Mutating a nanobody against a PilZ domain-containing protein

Target, a PilZ domain-containing protein from Nitrospirota (possibly one domain of it): MNRHASTVRGSERSDEVTENERRGRRVDLSCRVFFFGKDDFEGEAVLVDVSTGGCQISTSETIAVGALLKLSIFLPDHKWPMRVDEVIVRWAQDGRYGIEFTSIRLAQRERLRALVMKGKG

Starting nanobody: EVQLVESGGGLVKPGGSLRLSCAASGFTLSKRLNFWFRQAPGKEREFVSAIQRTGSTVYADSVKGRFTISRDNAKNSLYLQMNSLRAEDTAVYYCVTLDPLSSDEPVYWGQGTLVTVSS

Structure prediction before any mutation:
């Protein structure tokens, strides 16, 4: 007997669509990034690429894998820097760091989506 | 309690220079992320420059190479040296500060200082 136990009438869209978009497209950008962690850990990086779900940065600072940071990304659109409230460092190699956005406001994610769809900065 | 007071604006001819100052009271600028923003007549406020707590700087492309942001920690003051001014630089310039580690504290803005670049 096939039955739909709960017919969904448009639950949250973040569970299925945005995840695929985050993984599918990255834009190469050479923007400045400020990062801020606990215990007054802070520094500067250069953005290597960005998607709606994360970014890669390059810096001479040593950052631990698993570190939780806040970011301020200085996008080329001349608006307020894009603040990401929480990110986690997923990997580190040769001064490059893979970053996942774990807390980002919807307006900032939409700002990123628009940037990624253009393909250039 | 917290105050940011800009000064140094004025009328200047194209190609000229001005130095803007922002005196802060009620907090310590060196522990914050500090900015200059500007608003031209009929336009939205736009980013000009930032200086991180460590002293690293960022500039909008339109001012890079002409403007220099700096901070004097002993005087608790932020500066913007503006060289090679153009008519498009005409705007009210705002000193802005925030605590990059707090999501609850408001962003603080000064009252602004007018820069007019005109023949």
């Amino acid at each position: 007997m096939n039955r739909h136990a709960s017919t969904v009438r448009g639950s949250e869209r973040s569970d299925e669509v945005t995840e695929n978009e985050r993984r599918g497209r990255r834009v190469d950008l050479s923007c400045r990034v400020f990062f801020f962690g606990k215990d007054d850990f802070e520094g500067e990086a250069v953005l290597v690429d960005v998607s709606t779900g994360g970014c890669q940065i390059s810096t001479s600072e040593t950052i631990a894998v698993g570190a939780l940071l806040k970011l301020s990304i200085f996008l080329p659109d001349h608006k307020w820097p894009m603040r990401v409230d929480e990110v986690i460092v997923r990997w580190a190699q040769d001064g490059r760091y893979g970053i996942e956005f774990t807390s980002i406001r919807l307006a900032q994610r939409e700002r990123l989506r628009a940037l990624v769809m253009k393909g250039k900065g | 309690e917290v105050q940011l007071v800009e000064s140094g604006g004025g009328l200047v001819k194209p190609g000229g220079s001005l130095r803007l100052s922002c005196a802060a009271s009620g907090f310590t600028l060196s522990k914050r992320l500090n900015f200059w923003f500007r608003q031209a007549p009929g336009k939205e406020r736009e980013f000009v420059s930032a200086i991180q707590r460590t002293g690293s700087t960022v500039y909008a492309d339109s001012v890079k190479g002409r403007f220099t942001i700096s901070r004097d920690n002993a005087k608790n003051s932020l500066y913007l040296q503006m060289n090679s001014l153009r008519a498009e630089d005409t705007a009210v310039y705002y000193c802005v500060t925030l605590d990059p580690l707090s999501s609850d504290e408001p962003v603080y803005w000064g009252q602004g200082t007018l820069v007019t670049v005109s023949s």

The site combined exposed aromatic side chains with charged ones. The target's strands presented Phe34 and Phe36 along with Arg32, Glu42, Glu44 and Arg83, while its loops supplied Phe74, Trp80 and Pro81. The starting binder met this surface with all three CDRs and several framework residues. Numbering is sequential along each chain and follows no antibody scheme. All structures and outcomes here came from prediction, and none was measured in an experiment. Each variant was made from and compared with the current lead, at first the starting design.

The first variant, S102W, placed a large aromatic side chain in CDR3, where Ser102 had only grazed target Arg83. It was computed to be unfavorable. No reliable pose emerged, so contacts could not explain the result, though the indole may have been too bulky for this part of the loop.

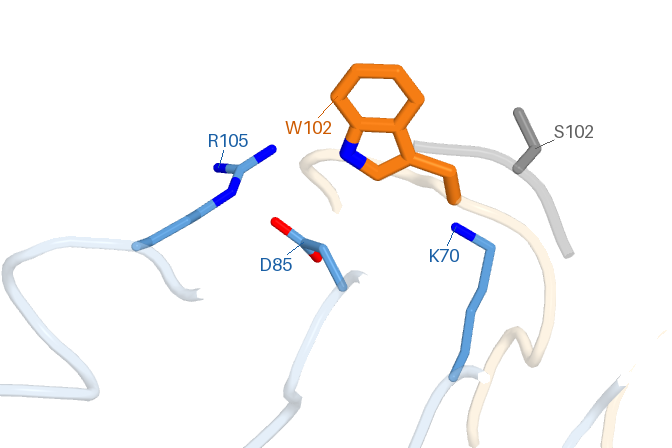
S102W, with the old side chain in gray, the new one in orange, and target Lys70, Asp85 and Arg105 in blue. In every panel, a dashed line is a polar contact in that particular model; the description keeps to bonds found in a majority of the models.

V58L+L98F enlarged two hydrophobic residues. Val58 in CDR2 had rested against target Arg32, Phe34 and Phe74, and Leu98 in CDR3 against target Trp80 and Arg83. The pair was computed to be unfavorable, and the binder could not be placed with confidence. Crowding at already occupied positions was plausible, but neither mutation could be singled out.

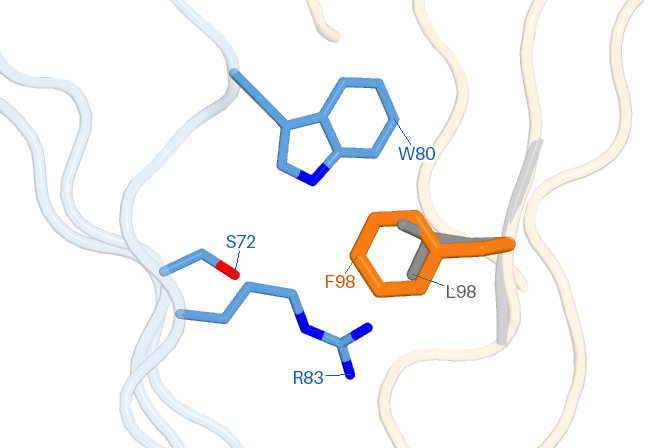
L98F, laid onto the earlier design's pose, with target Ser72, Trp80 and Arg83.

P106I replaced a CDR3 proline that had no consistent contact with the target. The computed effect was unfavorable, and the pose was uncertain. Because proline restricts the backbone, Pro106 may have served indirectly by shaping the loop.

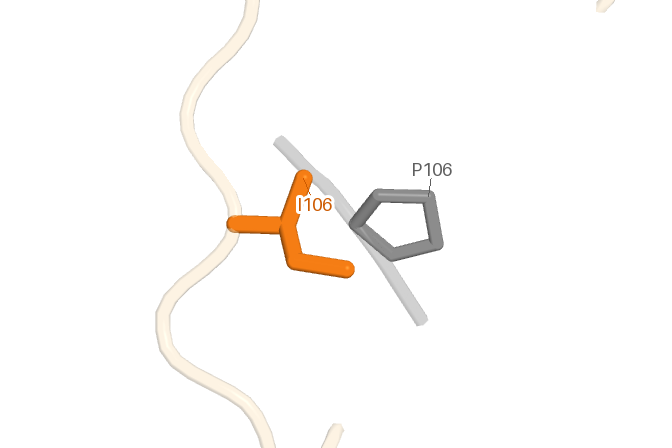
P106I, with no target residue near enough to draw.

In F35D+R53Y, CDR1 gave up Phe35, which had lain against target Phe74, Trp80 and Pro81, and CDR2 gave up Arg53, which had formed a salt bridge with target Glu42. This variant was computed to be strongly unfavorable and gave no dependable pose. Burying a carboxylate among nonpolar rings is usually costly, although the pair could not separate that cost from the loss of the salt bridge.

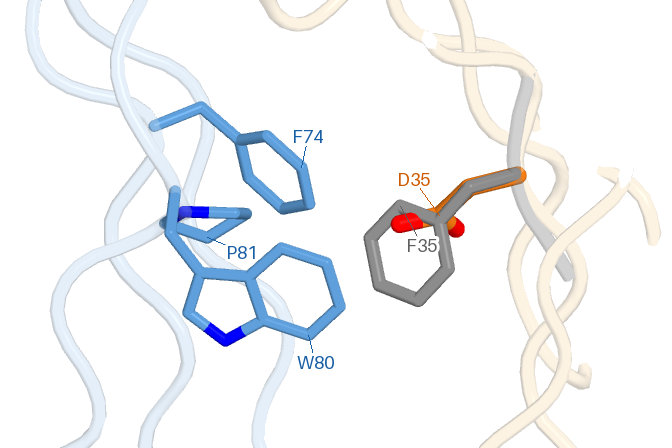
F35D, laid onto the earlier design's pose, with target Phe74, Trp80 and Pro81.

T57V exchanged a hydroxyl for a methyl group in CDR2, where Thr57 had hydrogen-bonded through its backbone to target Arg32. The mutation was computed to be neutral and was not kept. Val57 made the same bond, as expected of a contact that did not use the side chain.

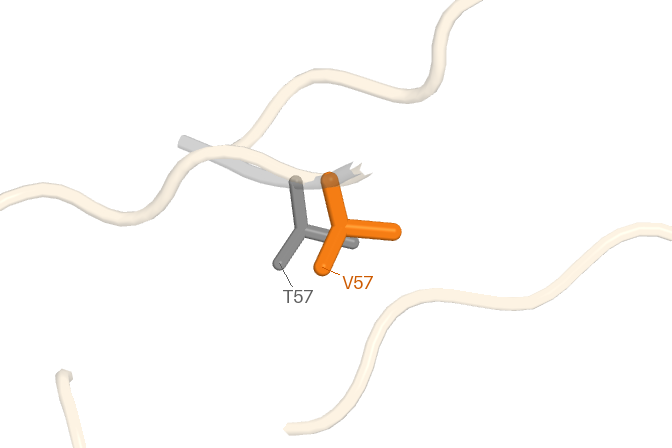
T57V, with no target residue close enough to be shown.

D99E lengthened an acidic CDR3 residue that had only brushed target Arg83. Its computed effect was neutral, so the current lead stood. Glu99 made a backbone hydrogen bond to Arg83 in a shifted pose, with binder Phe35 moving from target Trp80 and Pro81 to Phe34, and binder Phe47 from target Phe74 to Arg32. The gains and losses appeared to balance.

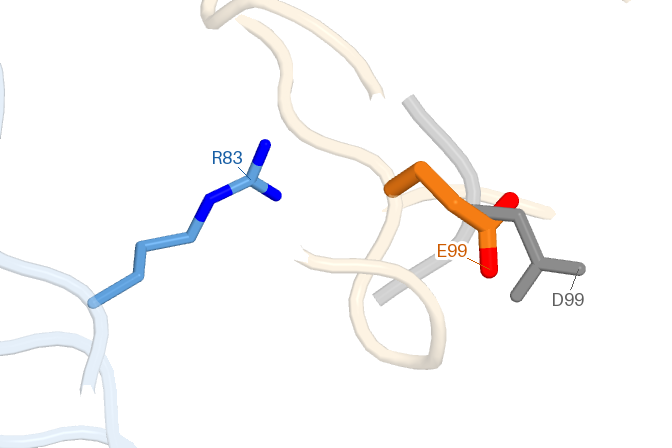
D99E beside target Arg83.

L33D+P100Y altered two contacts with the target's aromatic strand: Leu33 in CDR1 had touched Phe34, and Pro100 in CDR3 had touched Phe36. Together the mutations were computed to be strongly unfavorable. With no trustworthy pose, the cause stayed open. A charge against a phenyl ring, the loss of proline's stiffness, or both could have been responsible.

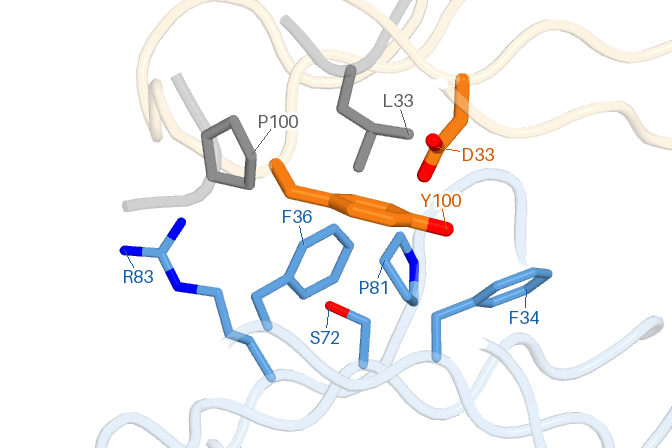
L33D+P100Y with target Phe34, Phe36, Ser72, Pro81 and Arg83.

F35Y+V58Q added polar groups at two binder positions that shared target Phe74. Phe35 had also contacted target Trp80 and Pro81, and Val58 target Arg32 and Phe34. The outcome was computed to be strongly unfavorable, and no clear binding mode was found. Either the tyrosine hydroxyl or the glutamine amide might have been buried without a partner.

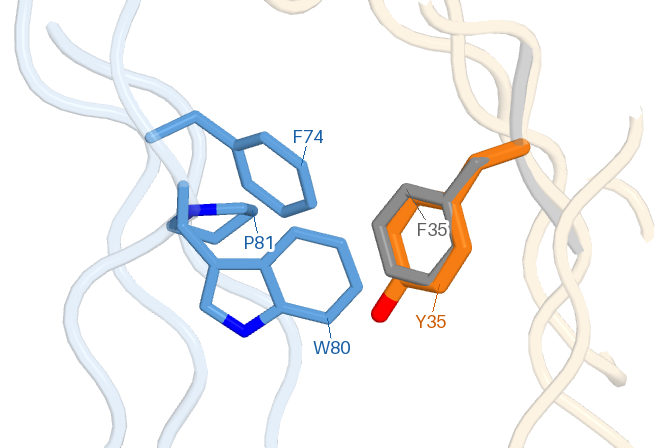
F35Y, laid onto the earlier design's pose, with target Phe74, Trp80 and Pro81.

F35L put a smaller, still nonpolar side chain in place of the CDR1 ring that met target Phe74, Trp80 and Pro81. It was computed to be neutral and was not carried forward. Leu35 retained only Pro81, which framework Phe37 now touched as well. Set beside the aspartate and tyrosine variants, this suggested that nonpolar character mattered more here than aromaticity.

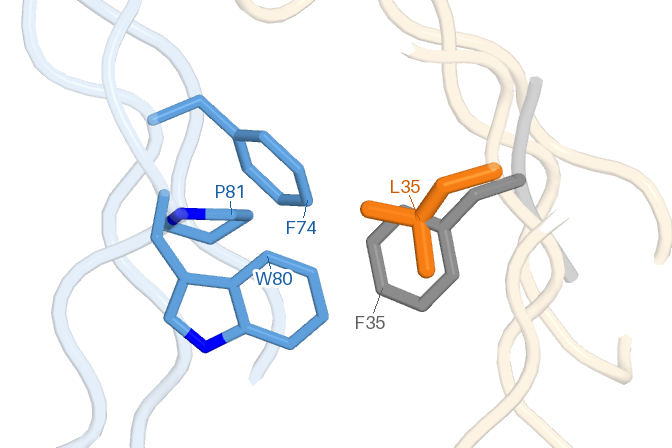
F35L with target Phe74, Trp80 and Pro81.

V58Q then appeared alone, replacing the valine that lay against target Arg32, Phe34 and Phe74. The computed result was neutral, leaving the current lead unchanged. Gln58 leaned on target Glu44 in a shifted pose, where binder Phe35 reached target Phe34 and binder Phe37 reached target Phe74. Since glutamine was tolerated by itself, the large loss with F35Y+V58Q probably came from the tyrosine or from the combination.

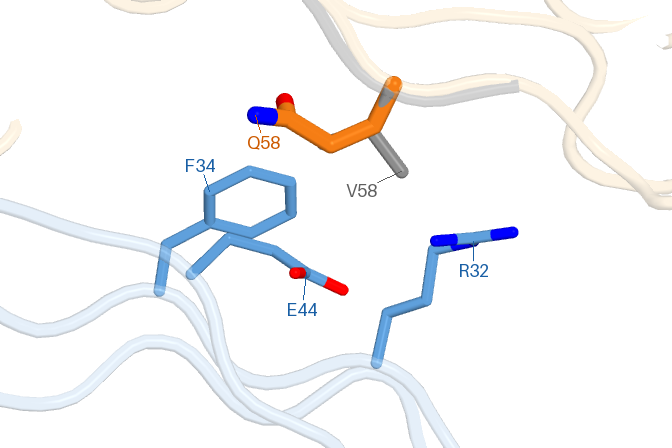
V58Q, with the old binder laid onto the new pose, near target Arg32, Phe34 and Glu44.

V58E brought a negative charge to the same contact with target Arg32, Phe34 and Phe74. This mutation was computed to be unfavorable, and its pose could not be settled. Glutamate is close to glutamine in size, so the charge was the likely problem, perhaps through repulsion from target Glu44.

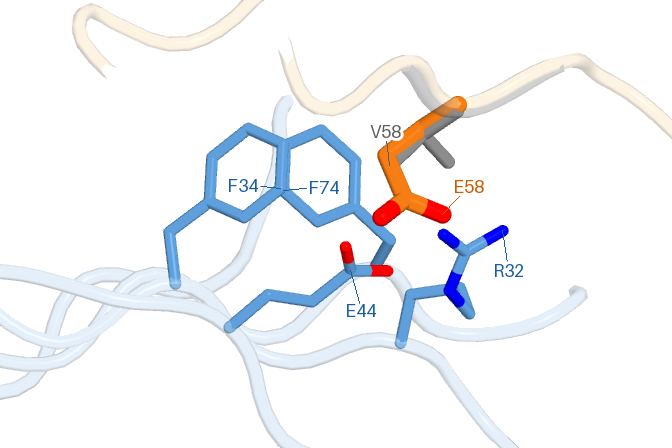
V58E, laid onto the earlier design's pose, with target Arg32, Phe34, Glu44 and Phe74.

D99S removed the charge from the CDR3 aspartate that skimmed target Arg83. It was computed to be neutral and was set aside. Like Glu99, Ser99 bonded to Arg83 through its backbone, and the pose again shifted to bring binder Phe35 onto target Phe34. Neither length nor charge seemed to matter much among these side chains.

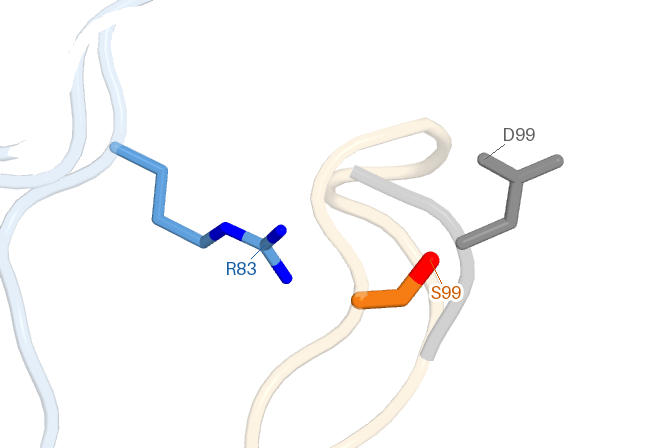
D99S beside target Arg83.

A50D+S56N changed two small CDR2 residues. Ala50 had sat against target Phe74, and Ser56 had hydrogen-bonded to target Glu44. The computed effect was strongly unfavorable, with no credible pose. A carboxylate pressed onto an aromatic face was a likely cause, but a disturbed bond to Glu44 could also have contributed.

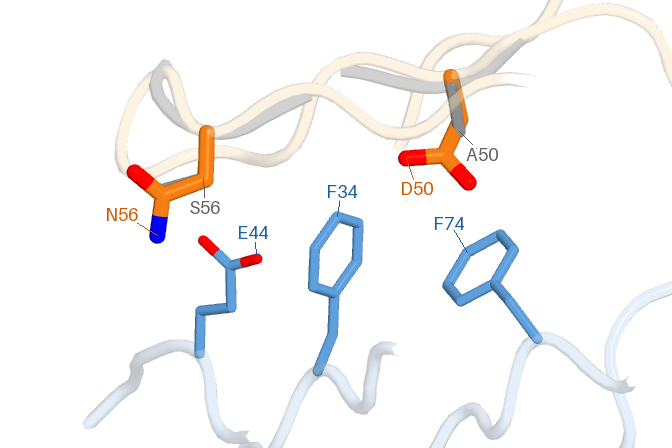
A50D+S56N, laid onto the earlier design's pose, with target Phe34, Glu44 and Phe74.

L33F+T54S enlarged the CDR1 leucine on target Phe34 and trimmed the CDR2 threonine on target Glu42. The pair was computed to be favorable and became the current lead. Phe33 contacted both Phe34 and Glu42, while Ser54 hydrogen-bonded to Glu42 through its backbone and side chain. The pose shifted too: binder Phe35 and Phe37 left target Trp80 and gained target Phe34 and Phe74, respectively, and framework Arg45 reached target Lys79. Similar shifts had occurred in neutral variants, so the gain more likely came from the broader ring, the new hydrogen bonds, or both.

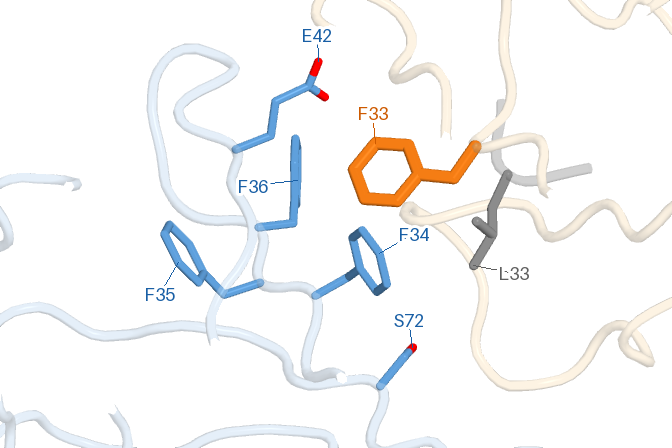
L33F with target Phe34, Phe35, Phe36, Glu42 and Ser72.

On that background, L101Q made a CDR3 residue polar where leucine had rested on target Phe36. It was computed to be favorable, and Gln101 joined the current lead. Glutamine touched the same ring, so the contacts did not explain the gain. The position may have been partly exposed, letting the methylenes meet Phe36 while the amide stayed hydrated.

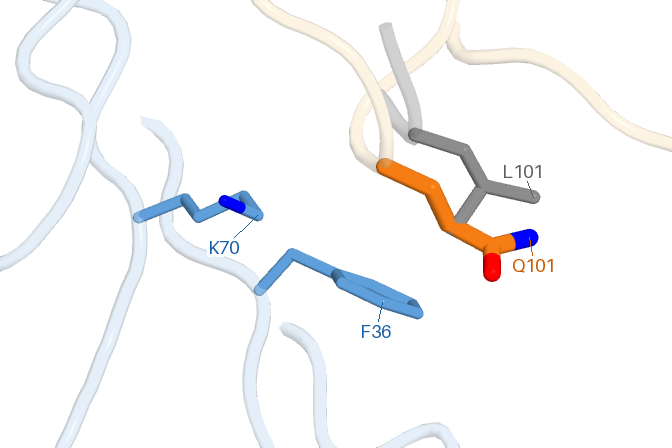
L101Q with target Phe36 and Lys70.

L98F+D104T changed two CDR3 residues. In the current lead, Leu98 lay against target Phe74, and Asp104 formed a salt bridge with target Arg105. The variant was computed to be strongly unfavorable and was dropped. Phe98 met target Ser72 instead, Thr104 hardly reached Arg105, and binder Ser103 lost its packing against target Arg83. Both variants containing L98F had fared poorly, hinting that the ring fitted badly, but that mutation was never isolated and the lost salt bridge may have mattered as much.

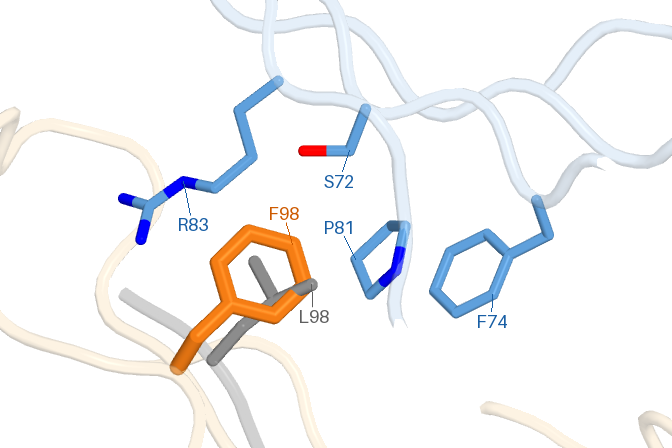
L98F with target Ser72, Phe74, Pro81 and Arg83.

R53Y was next made on its own. By now Arg53 in CDR2 touched target Phe36, formed salt bridges with target Asp40 and Glu42, and bonded to Glu42 through its backbone. The mutation was computed to be favorable and entered the current lead. Tyr53 kept the backbone bond and lay against Phe36 and Asp40. Binder Phe33 also gained target Phe36 and binder Val107 gained target Trp80, although binder Tyr59 lost a backbone bond to target Arg32. Better aromatic packing apparently outweighed the salt bridges. This pointed to F35D as the problem in F35D+R53Y, though the background had since changed.

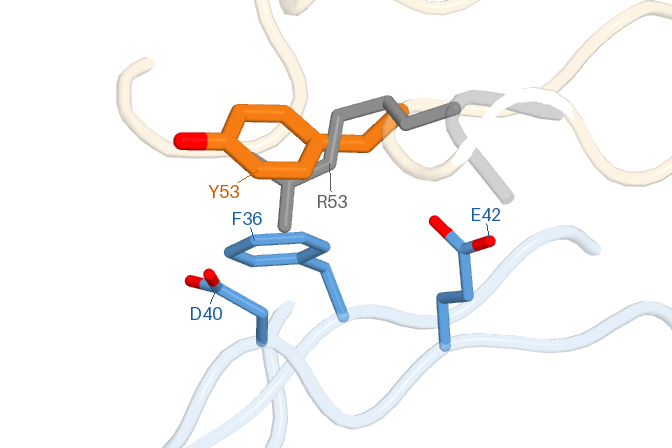
R53Y with target Phe36, Asp40 and Glu42.

Q101L restored the original leucine where Gln101 of CDR3 touched target Phe36. The reversion was computed to be strongly unfavorable, so glutamine stayed. Leu101 still met Phe36, and again the contacts offered no explanation, but the preference for glutamine had now held in two backgrounds.

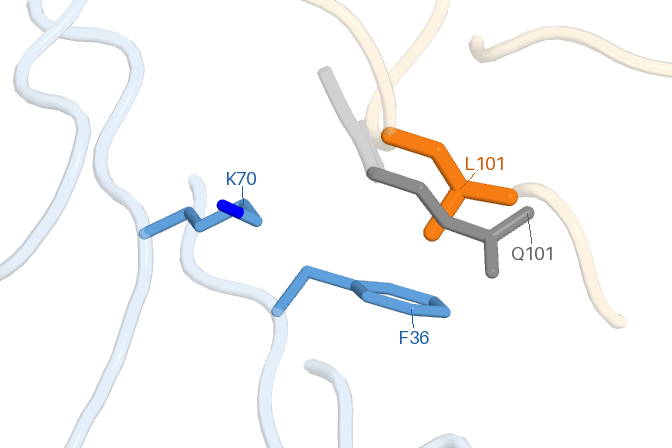
Q101L with target Phe36 and Lys70.

Q52I put a branched hydrocarbon in CDR2, where Gln52 had lain along target Glu42 and Gly43 and hydrogen-bonded to the Gly43 backbone. Its effect was computed to be strongly unfavorable, and it was not kept. Ile52 contacted target Phe34 in a shifted pose, in which binder Phe33, Phe35 and Phe37 lost target Glu42, Phe34 and Phe74, respectively. New contacts, including binder Phe37 with target Lys79 and Trp80, did not compensate. The glutamine amide had probably helped hold CDR2 in register with the target strand.

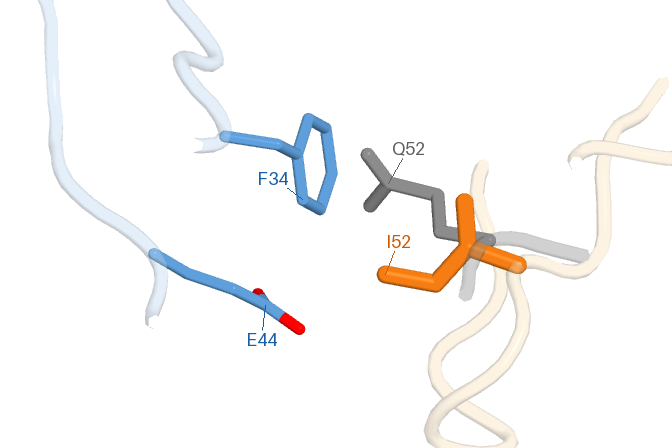
Q52I, with the old binder laid onto the new pose, near target Phe34 and Glu44.

The best design overall carried L33F+R53Y+T54S+L101Q. It was computed to be far more favorable than the start, and its interface was predicted with confidence.

Final nanobody: EVQLVESGGGLVKPGGSLRLSCAASGFTLSKRFNFWFRQAPGKEREFVSAIQYSGSTVYADSVKGRFTISRDNAKNSLYLQMNSLRAEDTAVYYCVTLDPQSSDEPVYWGQGTLVTVSS

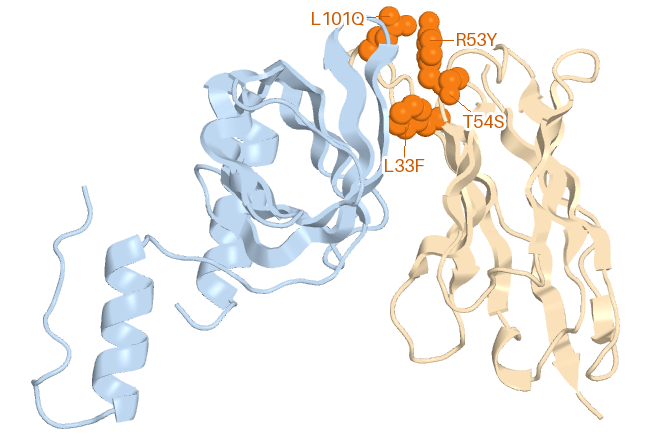
The whole final complex, with the target in pale blue, the binder in pale orange and the side chains that differ from the start as orange spheres.

Against this target, the predictions favored a nonpolar cover for the exposed rings of Phe34, Phe36 and Phe74. Binder Phe33, Phe35, Phe37, Phe47, Ala50, Tyr53, Leu98 and Pro100 provided it, while Val107 and Trp109 met target Trp80. Tyrosine was preferred to arginine at binder position 53 even beside two target acids, and position 35 accepted either phenylalanine or leucine in the starting background.

Around that core, the predictions favored well-placed polar groups: Gln52 bonding to the backbone of target Gly43, Ser54 to target Glu42, Ser103 to target Asp85 and Arg105, and Asp104 pairing with Arg105. Glutamine was preferred to leucine at binder position 101, whereas positions 57 and 99 tolerated the substitutions tried. Phe33 and Ser54 were supported only as a pair.

The single mutations argued against isoleucine at binder positions 52 and 106, glutamate at 58 and tryptophan at 102. With less certainty, because the evidence came from paired mutations, the predictions also disfavored aspartate at 33, 35 or 50, tyrosine at 35, extra bulk at 98 and loss of the acid at 104.